A binder for this site must cover aromatic and aliphatic side chains on a helix while accommodating the charged loop residues beside them. The target is a polymerase nucleotidyl transferase domain-containing protein from the Patescibacteria group, and the binder is an antibody Fv.

Target sequence: MTKGQINEQMNYWKISGERNWKATERVPKKIEKKITDYIRILRADKLPIREVILFGSYAKGKQREYSDIDLCVISPKFKDPFDAMQYLWVKRADDNTPTIEPVGFSLKDFKEGSALIKEIKRTGVRIM

Starting design: VH: QVQLVQSGAEVKKPGASVKVSCKGSGYIFTSYYYHWVRQAPGQRLEWIGEILADSGATRYNQKFKGRVTLTVDISASTAYMELSSLRSEDTAVYYCARKYPVNFYFEIWGQGTLVTVSS VL: DVVMTQSPLSLPVTPGEPASISCRSSQSLQLSRGVSLLNWYLQKPGQSPQLLIYGLSRRASGVPDRFSGSGSGTDFTLKISRVEAEDVGVYYCMQSRQYPRTFGQGTKVEIK

Predicted complex (target, then binder):
């Protein structure tokens, strides 16, 4: 990854008013593939996806070998966050480690924010 | 008001087909799945299948695959269930129910349609 | 298919008393701690089923707080803290973890 590509990723999150420059650290390729396969499953189920954000240890570069993949999915189909989380859990393909630990929000709720959402915005890496 | 209204009772002979309608009103019809469930006398509720209104995508309980066809008419805001090669054990009340795509429960049910199959 | 087994199948009650209905699944319905894809429906006399409880313990809109759902794994309970005359009908559990969706046999609650 070139210095320019790293700076573009950092600038992307700065435009949203979030501090995510730590999120420019490379996501391991096997983790990236697991996330991409998960997104493919969600799209096959016709979920409209606005954003997918990696957060937690992998986003901070502090992961251990078995760390869970904390993933935030933003969709206009999500209403109640609890129902969104249930849906996202059901759509995981397997229980193989590292496990995807998803949360889901509507566009409105993500914009309005909560303590968790503020942390996701501050530390997360936008995957799409 | 949000509701599902089904077609009236049917009496059929073995070997015939029946088509039950389920009209949705008071909401955006294409935003939902429509599920079909039946209950024979003295028996438990039995899931038949589902259809996503905007795409026409279906999934069937394998017990009924080959005899059941689910369709929608978006312009009429109506879902349909057709069951062919009727047998006496198909005598039941047939319900439609609405499900939001990312939820796992039936929010609203139609009033039910009695289908009687007798020789 | 996931087999759902309810008990009792008939539950005569006196108004004002508590009631409890058991439902068991042949496979785990659990997604995470405290979350299972287990729903309860009530079919009142002469009516279609209506949603009562979803996601193990969440009450549907308009459902009184005397209704509660609990359980874990394969064992689930619907409780009515104080039965009222309007609560008569047949109660069904349904699993939504796997296809096909499957229901329990129903528990008929009636005034004795």
């Amino acid at each position: 990854m070139t210095k320019g590509q790293i700076n573009e990723q950092m600038n992307y999150w700065k435009i949203s008013g979030e501090r995510n420059w730590k999120a420019t650290e490379r996501v391991p390729k096997k983790i990236e593939k697991k996330i991409t396969d998960y997104i493919r499953i969600l799209r096959a189920d016709k979920l409209p996806i606005r954003e997918v954000i990696l957060f937690g240890s992998y986003a901070k570069g502090k992961q251990r070998e078995y760390s869970d993949i904390d993933l935030c999915v933003i969709s206009p189909k999500f209403k109640d966050p609890f129902d969104a989380m249930q849906y996202l859990w059901v759509k995981r393909a397997d229980d193989n480690t590292p496990t995807i630990e998803p949360v889901g929000f509507s566009l409105k709720d993500f914009k309005e924010g909560s303590a968790l959402i503020k942390e996701i915005k501050r530390t997360g890496v936008r995957i799409m | 008001q949000v509701q599902l209204v089904q077609s009236g009772a049917e009496v059929k002979k073995p070997g015939a087909s029946v088509k039950v309608s389920c009209k949705g009103s008071g909401y955006i019809f294409t935003s939902y799945y429509y599920h079909w469930v039946r209950q024979a006398p003295g028996q438990r509720l039995e899931w038949i299948g589902e259809i996503l209104a905007d795409s026409g995508a279906t999934r069937y309980n394998q017990k009924f695959k080959g005899r059941v066809t689910l369709t929608v008419d978006i312009s009429a805001s109506t879902a349909y269930m057709e069951l062919s090669s009727l047998r006496s054990e198909d005598t039941a009340v047939y319900y439609c129910a609405r499900k939001y795509p990312v939820n796992f429960y039936f929010e609203i049910w139609g009033q039910g349609t009695l289908v009687t199959v007798s020789s | 298919d996931v087999v759902m087994t309810q008990s009792p199948l008939s539950l005569p009650v006196t108004p004002g008393e508590p009631a409890s209905i058991s439902c068991r699944s042949s496979q785990s319905l659990q997604l995470s701690r405290g979350v299972s894809l287990l729903n309860w429906y009530l079919q009142k006399p002469g009516q279609s089923p209506q949603l009562l409880i979803y996601g193990l313990s969440r009450r549907a809109s308009g459902v009184p707080d005397r209704f509660s759902g609990s359980g874990s794994g394969t064992d689930f309970t619907l409780k009515i803290s104080r039965v009222e005359a309007e609560d008569v009908g047949v109660y069904y559990c349904m699993q939504s973890r796997q296809y096909p969706r499957t229901f329990g046999q129903g528990t008929k609650v009636e005034i004795k």

Every structure, gain, loss and neutral effect here is a computational estimate, not a measurement. Numbering runs sequentially along each chain. Each mutant is built on and compared with the baseline, the best design so far.

## Mutant 1

What is the verdict on heavy-chain p.Val102Pro?

Result: Strongly detrimental, by prediction. The CDR-H3 valine rests against target Phe78 and Tyr87, whereas the mutant has no reliable pose. Proline's restricted backbone may distort the loop.

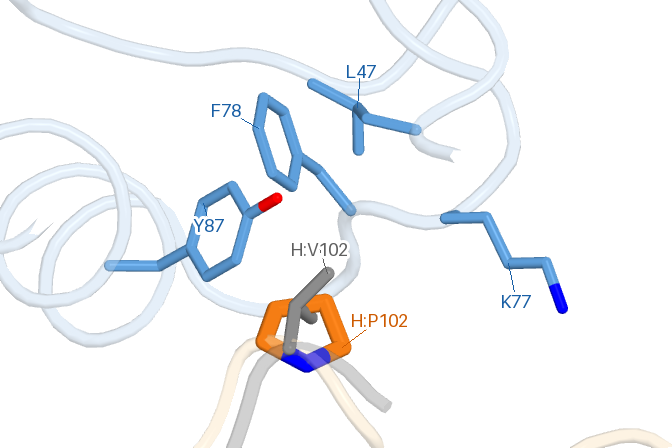
Heavy-chain p.Val102Pro, old side chain gray and new orange, with target Phe78 and Tyr87 in blue. Dashes in these pictures mark polar contacts in a single prediction; the discussion ignores those that don't recur across predictions.

## Mutant 2

Up, down or flat: binding after heavy-chain p.Val102Pro + p.Tyr105Pro?

Result: Predicted to be far down. The second proline replaces a tyrosine that grazes target Asp83. The pose is again uncertain, and the first proline could explain the loss alone.

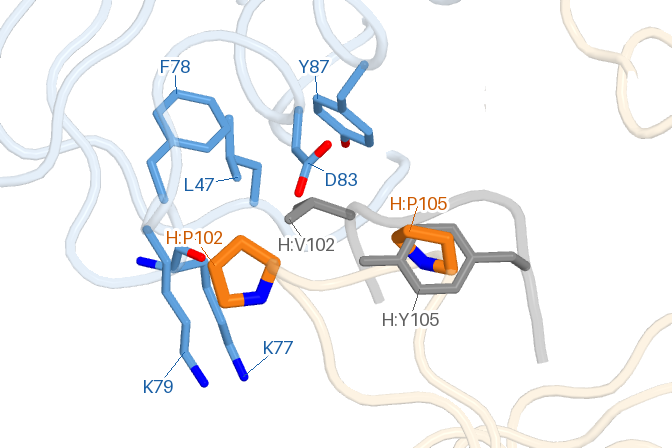
Heavy-chain p.Val102Pro + p.Tyr105Pro laid onto the baseline pose, with target Phe78, Asp83 and Tyr87.

## Mutant 3

Does light-chain p.Leu31Ile + p.Arg58Gly weaken the interaction?

Result: Yes, the modelled interaction weakens greatly. The leucine contacts target Gln86 and Val90, while the arginine pairs with target Asp80 and lies against Phe82. Glycine can replace neither arginine contact, but with two substitutions and no dependable pose, the cause stays open.

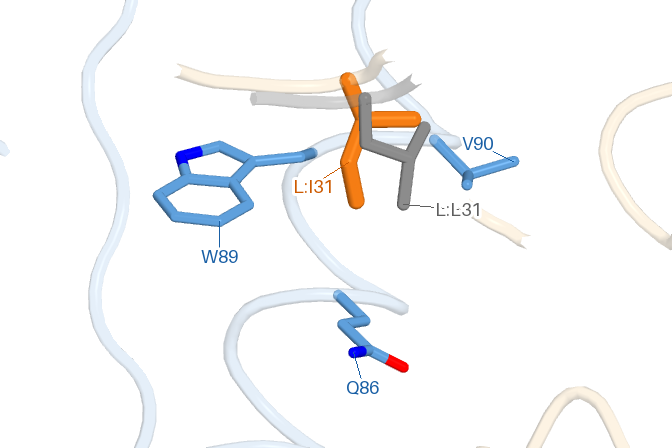
Light-chain p.Leu31Ile with target Gln86, Trp89 and Val90.

## Mutant 4

Does heavy-chain p.Val102Tyr + light-chain p.Arg58Asp strengthen binding?

Result: No, predicted binding gets weaker. The new contacts are unresolved. Tyrosine may crowd the valine's place by target Phe78 and Tyr87, and aspartate may repel target Asp80, formerly the arginine's partner.

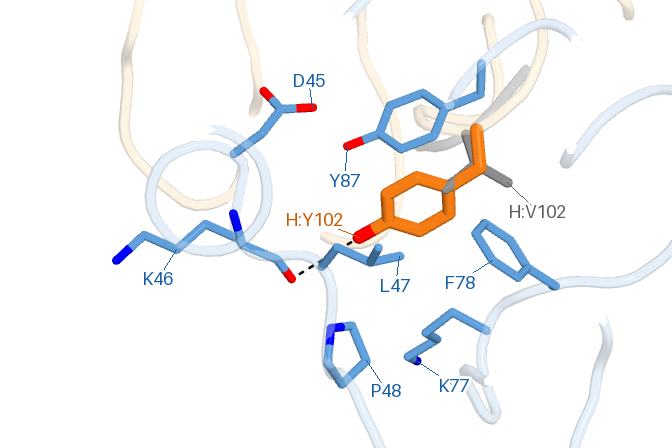
Heavy-chain p.Val102Tyr with target Leu47, Phe78 and Tyr87.

## Mutant 5

What is the verdict on heavy-chain p.Tyr100Gln?

Result: Computed to be highly detrimental. The CDR-H3 tyrosine hydrogen-bonds to the backbone of target Lys77 and lies along Lys77 and Lys79. The mutant cannot be placed reliably, perhaps because glutamine offers those lysines no broad ring.

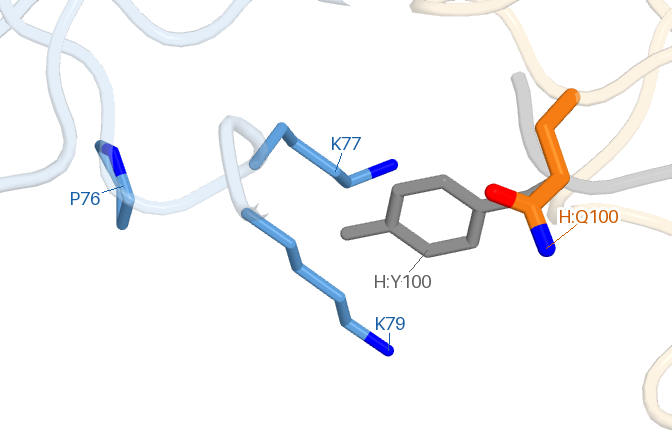
Heavy-chain p.Tyr100Gln with target Pro76, Lys77 and Lys79.

## Mutant 6

Up, down or flat: binding after heavy-chain p.Leu52Asp + p.Phe104Asn?

Result: About flat in the prediction, so the baseline stays. Neither residue at CDR-H2 position 52 makes steady contact. The phenylalanine covers target Gln86, Tyr87 and Val90, while asparagine only brushes Val90. The contacts do not explain why this costs so little.

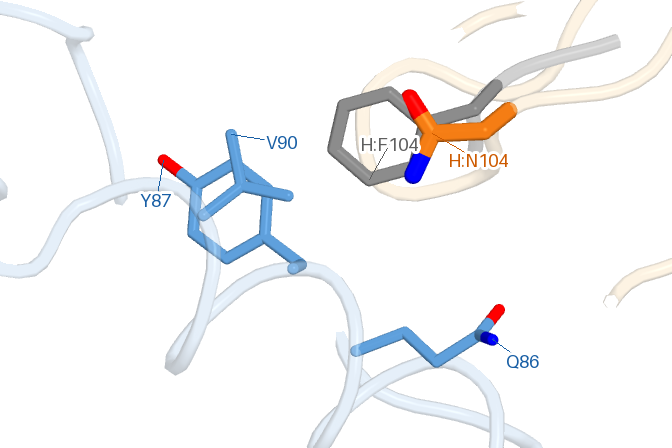
Heavy-chain p.Phe104Asn with target Gln86, Tyr87 and Val90.

## Mutant 7

Does light-chain p.Ser32Gly weaken the interaction?

Result: No, the predicted interaction tightens, and this becomes the baseline. Glycine loses most of serine's contact with target Trp89, but its CDR-L1 neighbours gain. The light-chain Leu31 backbone hydrogen-bonds to target Arg92, light-chain Arg33 forms a salt bridge with target Asp68, and light-chain Leu37 reaches target Val90. Glycine's flexibility may let the loop settle better.

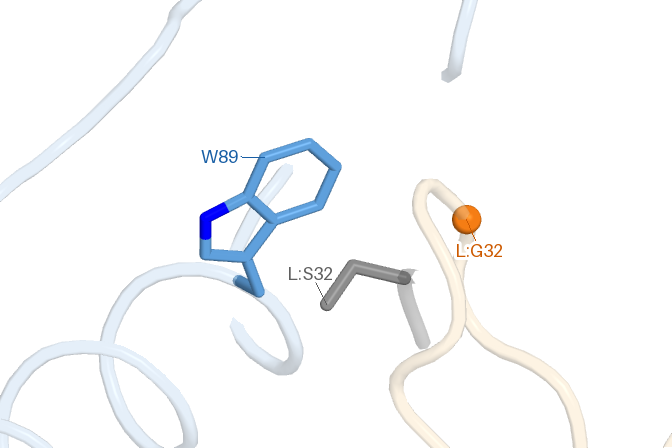
Light-chain p.Ser32Gly with target Trp89.

## Mutant 8

Does heavy-chain p.Ser55Asp + light-chain p.Ser36Ile strengthen binding?

Result: Yes, modelled binding strengthens, and both carry forward. The CDR-H2 aspartate forms a salt bridge with target Lys46, where serine has no steady partner. Light-chain position 36 skims target Gln86 either way, and the hydrogen bond to target Arg92 disappears. The charge pair plausibly helps, though neither substitution is tested alone.

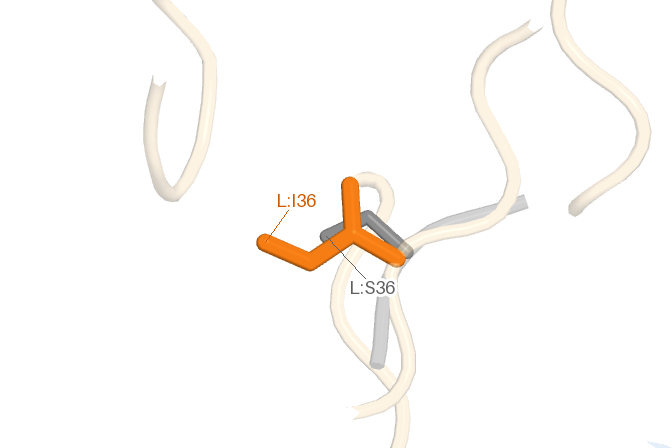
Light-chain p.Ser36Ile, with no target residue close enough to draw.

## Mutant 9

What is the verdict on heavy-chain p.Val102Asn?

Result: Predicted to be severely detrimental. No trustworthy pose emerges. Replacing valine with a polar amide probably suits the rings of target Phe78 and Tyr87 poorly, since burying an amide without hydrogen-bond partners is costly.

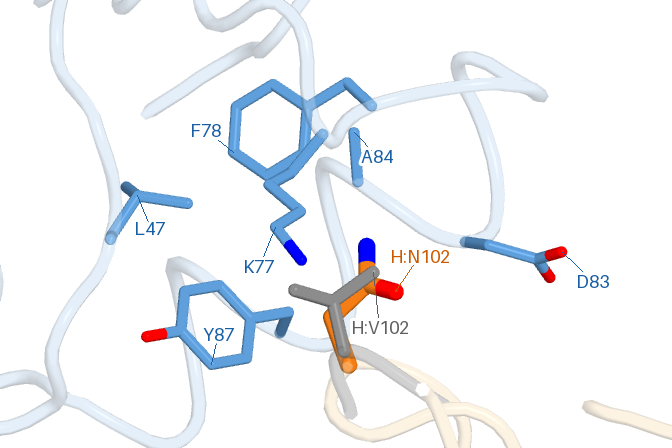
Heavy-chain p.Val102Asn with target Phe78, Asp83 and Tyr87.

## Mutant 10

Up, down or flat: binding after heavy-chain p.Val102Leu?

Result: Down, as computed. Leucine keeps valine's contacts and adds target Leu47 and Lys77, but heavy-chain Tyr100 loses its packing against that lysine. The larger side chain may gain contacts at its neighbour's expense.

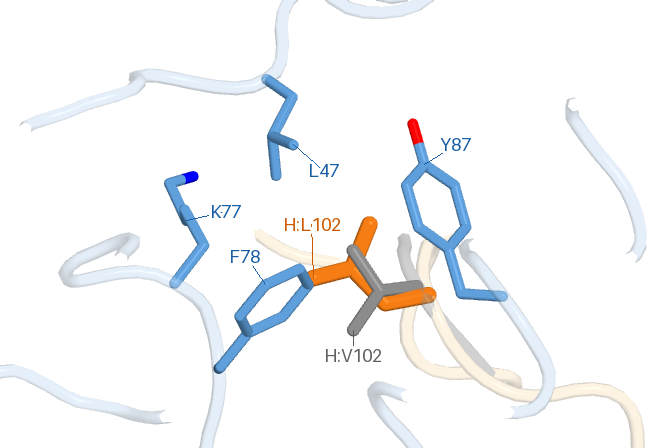
Heavy-chain p.Val102Leu with target Leu47, Lys77, Phe78 and Tyr87.

## Mutant 11

Does heavy-chain p.Asp55Leu weaken the interaction?

Result: Yes, the predicted weakening is large. The pose becomes uncertain. Leucine cannot keep the salt bridge to target Lys46, which suggests that the negative charge matters.

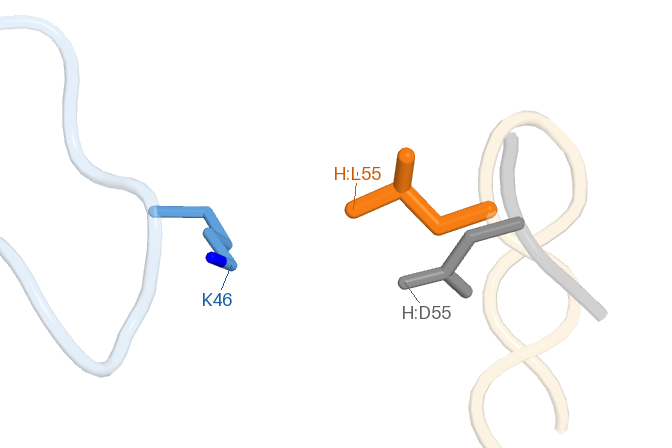
Heavy-chain p.Asp55Leu with target Lys46.

## Mutant 12

Does heavy-chain p.Leu52Asp + light-chain p.Arg33Lys strengthen binding?

Result: Yes, computed binding strengthens, and both join the baseline. Heavy-chain position 52, previously unengaged, adds a second salt bridge to target Lys46. The lysine keeps arginine's bridge to target Glu101, loses Asp68 and leans on Trp89, while light-chain Val35 gains target Met85. Either substitution could be responsible. The same aspartate finds no partner in mutant 6, so context appears to matter.

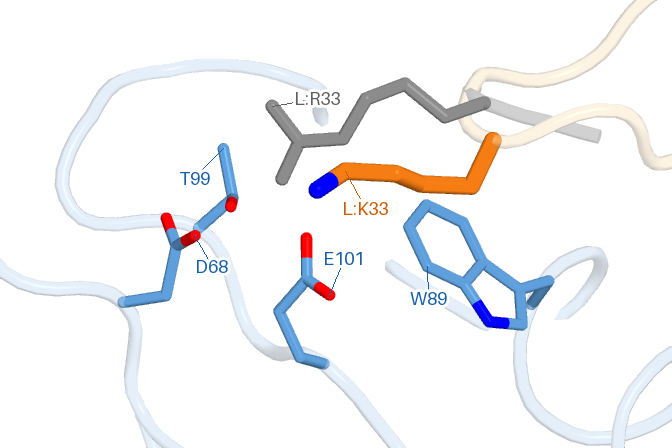
Light-chain p.Arg33Lys with target Asp68, Trp89 and Glu101.

## Mutant 13

What is the verdict on light-chain p.Ile36Gln + p.Gly55Ile?

Result: Very detrimental, as modelled. Both original residues lightly touch target Gln86, and the CDR-L2 glycine also grazes Phe82. There may be no room for a side chain in glycine's place, but the pose is unreliable and the two effects cannot be separated.

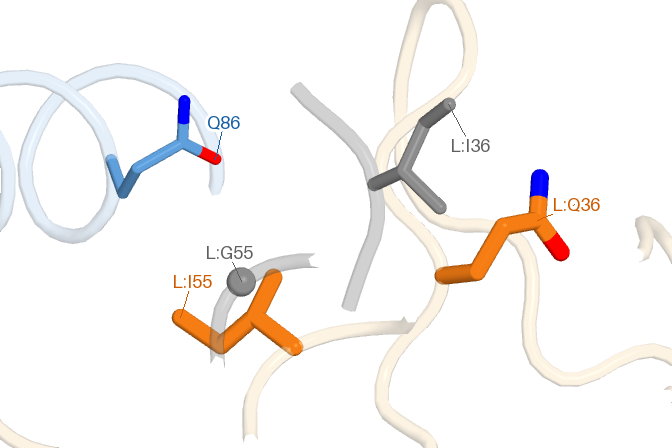
Light-chain p.Ile36Gln + p.Gly55Ile with target Gln86.

## Mutant 14

Up, down or flat: binding after heavy-chain p.Asp55Gln + p.Tyr100Gln?

Result: Expected to be sharply down. The charge facing target Lys46 and the ring against target Lys77 and Lys79 both go, leaving no settled pose. This agrees with mutants 5 and 11.

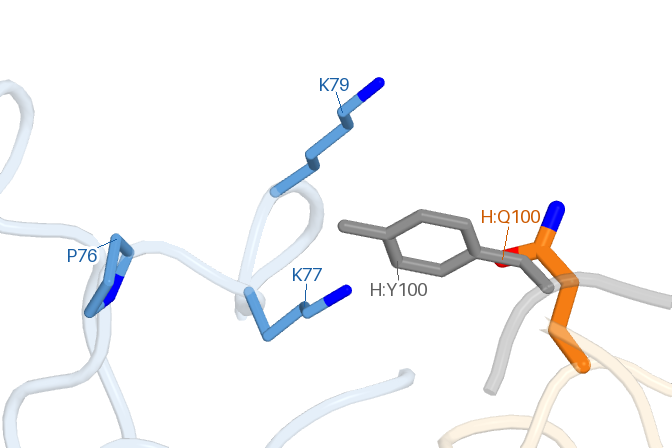
Heavy-chain p.Tyr100Gln with target Pro76, Lys77 and Lys79.

## Mutant 15

Does heavy-chain p.Tyr100Leu + p.Phe104Val weaken the interaction?

Result: Yes, the predicted interaction is much weaker. Leucine holds none of tyrosine's contacts, and valine only skims target Gln86 and Val90, missing Tyr87. Heavy-chain Asn103 also loses target Asp83. Light-chain Tyr54 gains packing on target Phe82 and Asp83 and a hydrogen bond to the latter, apparently too little to compensate.

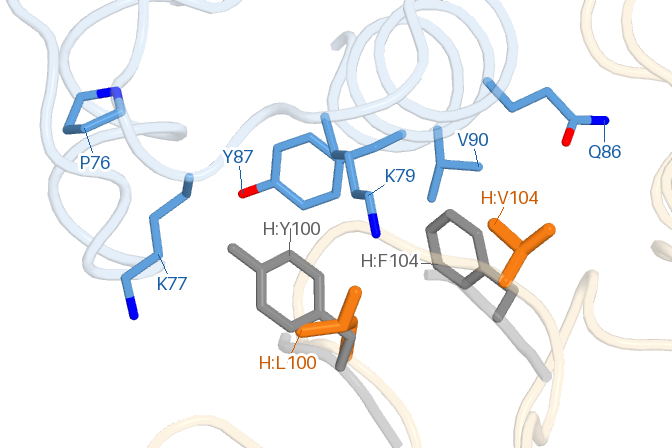
Heavy-chain p.Tyr100Leu + p.Phe104Val with target Lys77, Lys79, Gln86, Tyr87 and Val90.

## What the target wants

The best design is mutant 12, predicted to bind far better than the start. It carries heavy-chain p.Leu52Asp + p.Ser55Asp and light-chain p.Ser32Gly + p.Arg33Lys + p.Ser36Ile.

Final design: VH: QVQLVQSGAEVKKPGASVKVSCKGSGYIFTSYYYHWVRQAPGQRLEWIGEIDADDGATRYNQKFKGRVTLTVDISASTAYMELSSLRSEDTAVYYCARKYPVNFYFEIWGQGTLVTVSS VL: DVVMTQSPLSLPVTPGEPASISCRSSQSLQLGKGVILLNWYLQKPGQSPQLLIYGLSRRASGVPDRFSGSGSGTDFTLKISRVEAEDVGVYYCMQSRQYPRTFGQGTKVEIK

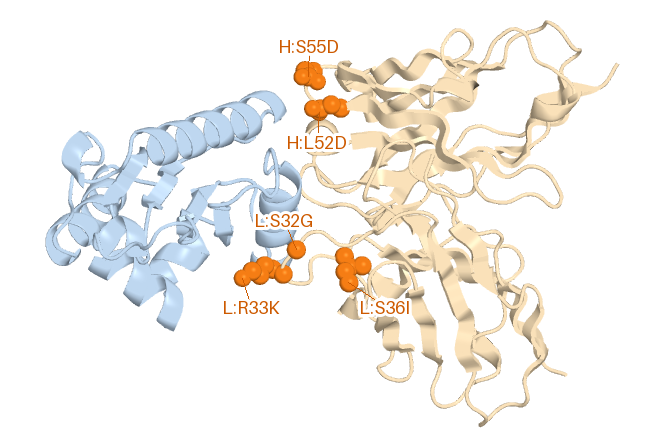
The final complex, target pale blue and binder pale orange, with side chains that differ from the start as orange spheres.

On the heavy chain, the predictions favor tyrosine at 100 against target Lys77 and Lys79, compact valine at 102 against target Phe78 and Tyr87, and aspartates at 52 and 55 facing target Lys46. Heavy-chain Phe104 covers the helix, though the need for its ring is unproven.

On the light chain, they favor glycine at 32, alongside aliphatic residues at 31, 35 and 37 on the helix. The favored design also has lysine at 33 by target Trp89 and Glu101, and arginine at 58 by target Asp80 and Phe82.

The predictions discourage proline, polarity or extra bulk at heavy-chain 102, and losing the ring at 100 or the charge at 55. Replacing light-chain Gly55 or Arg58 also looks risky, though that evidence comes only from paired substitutions.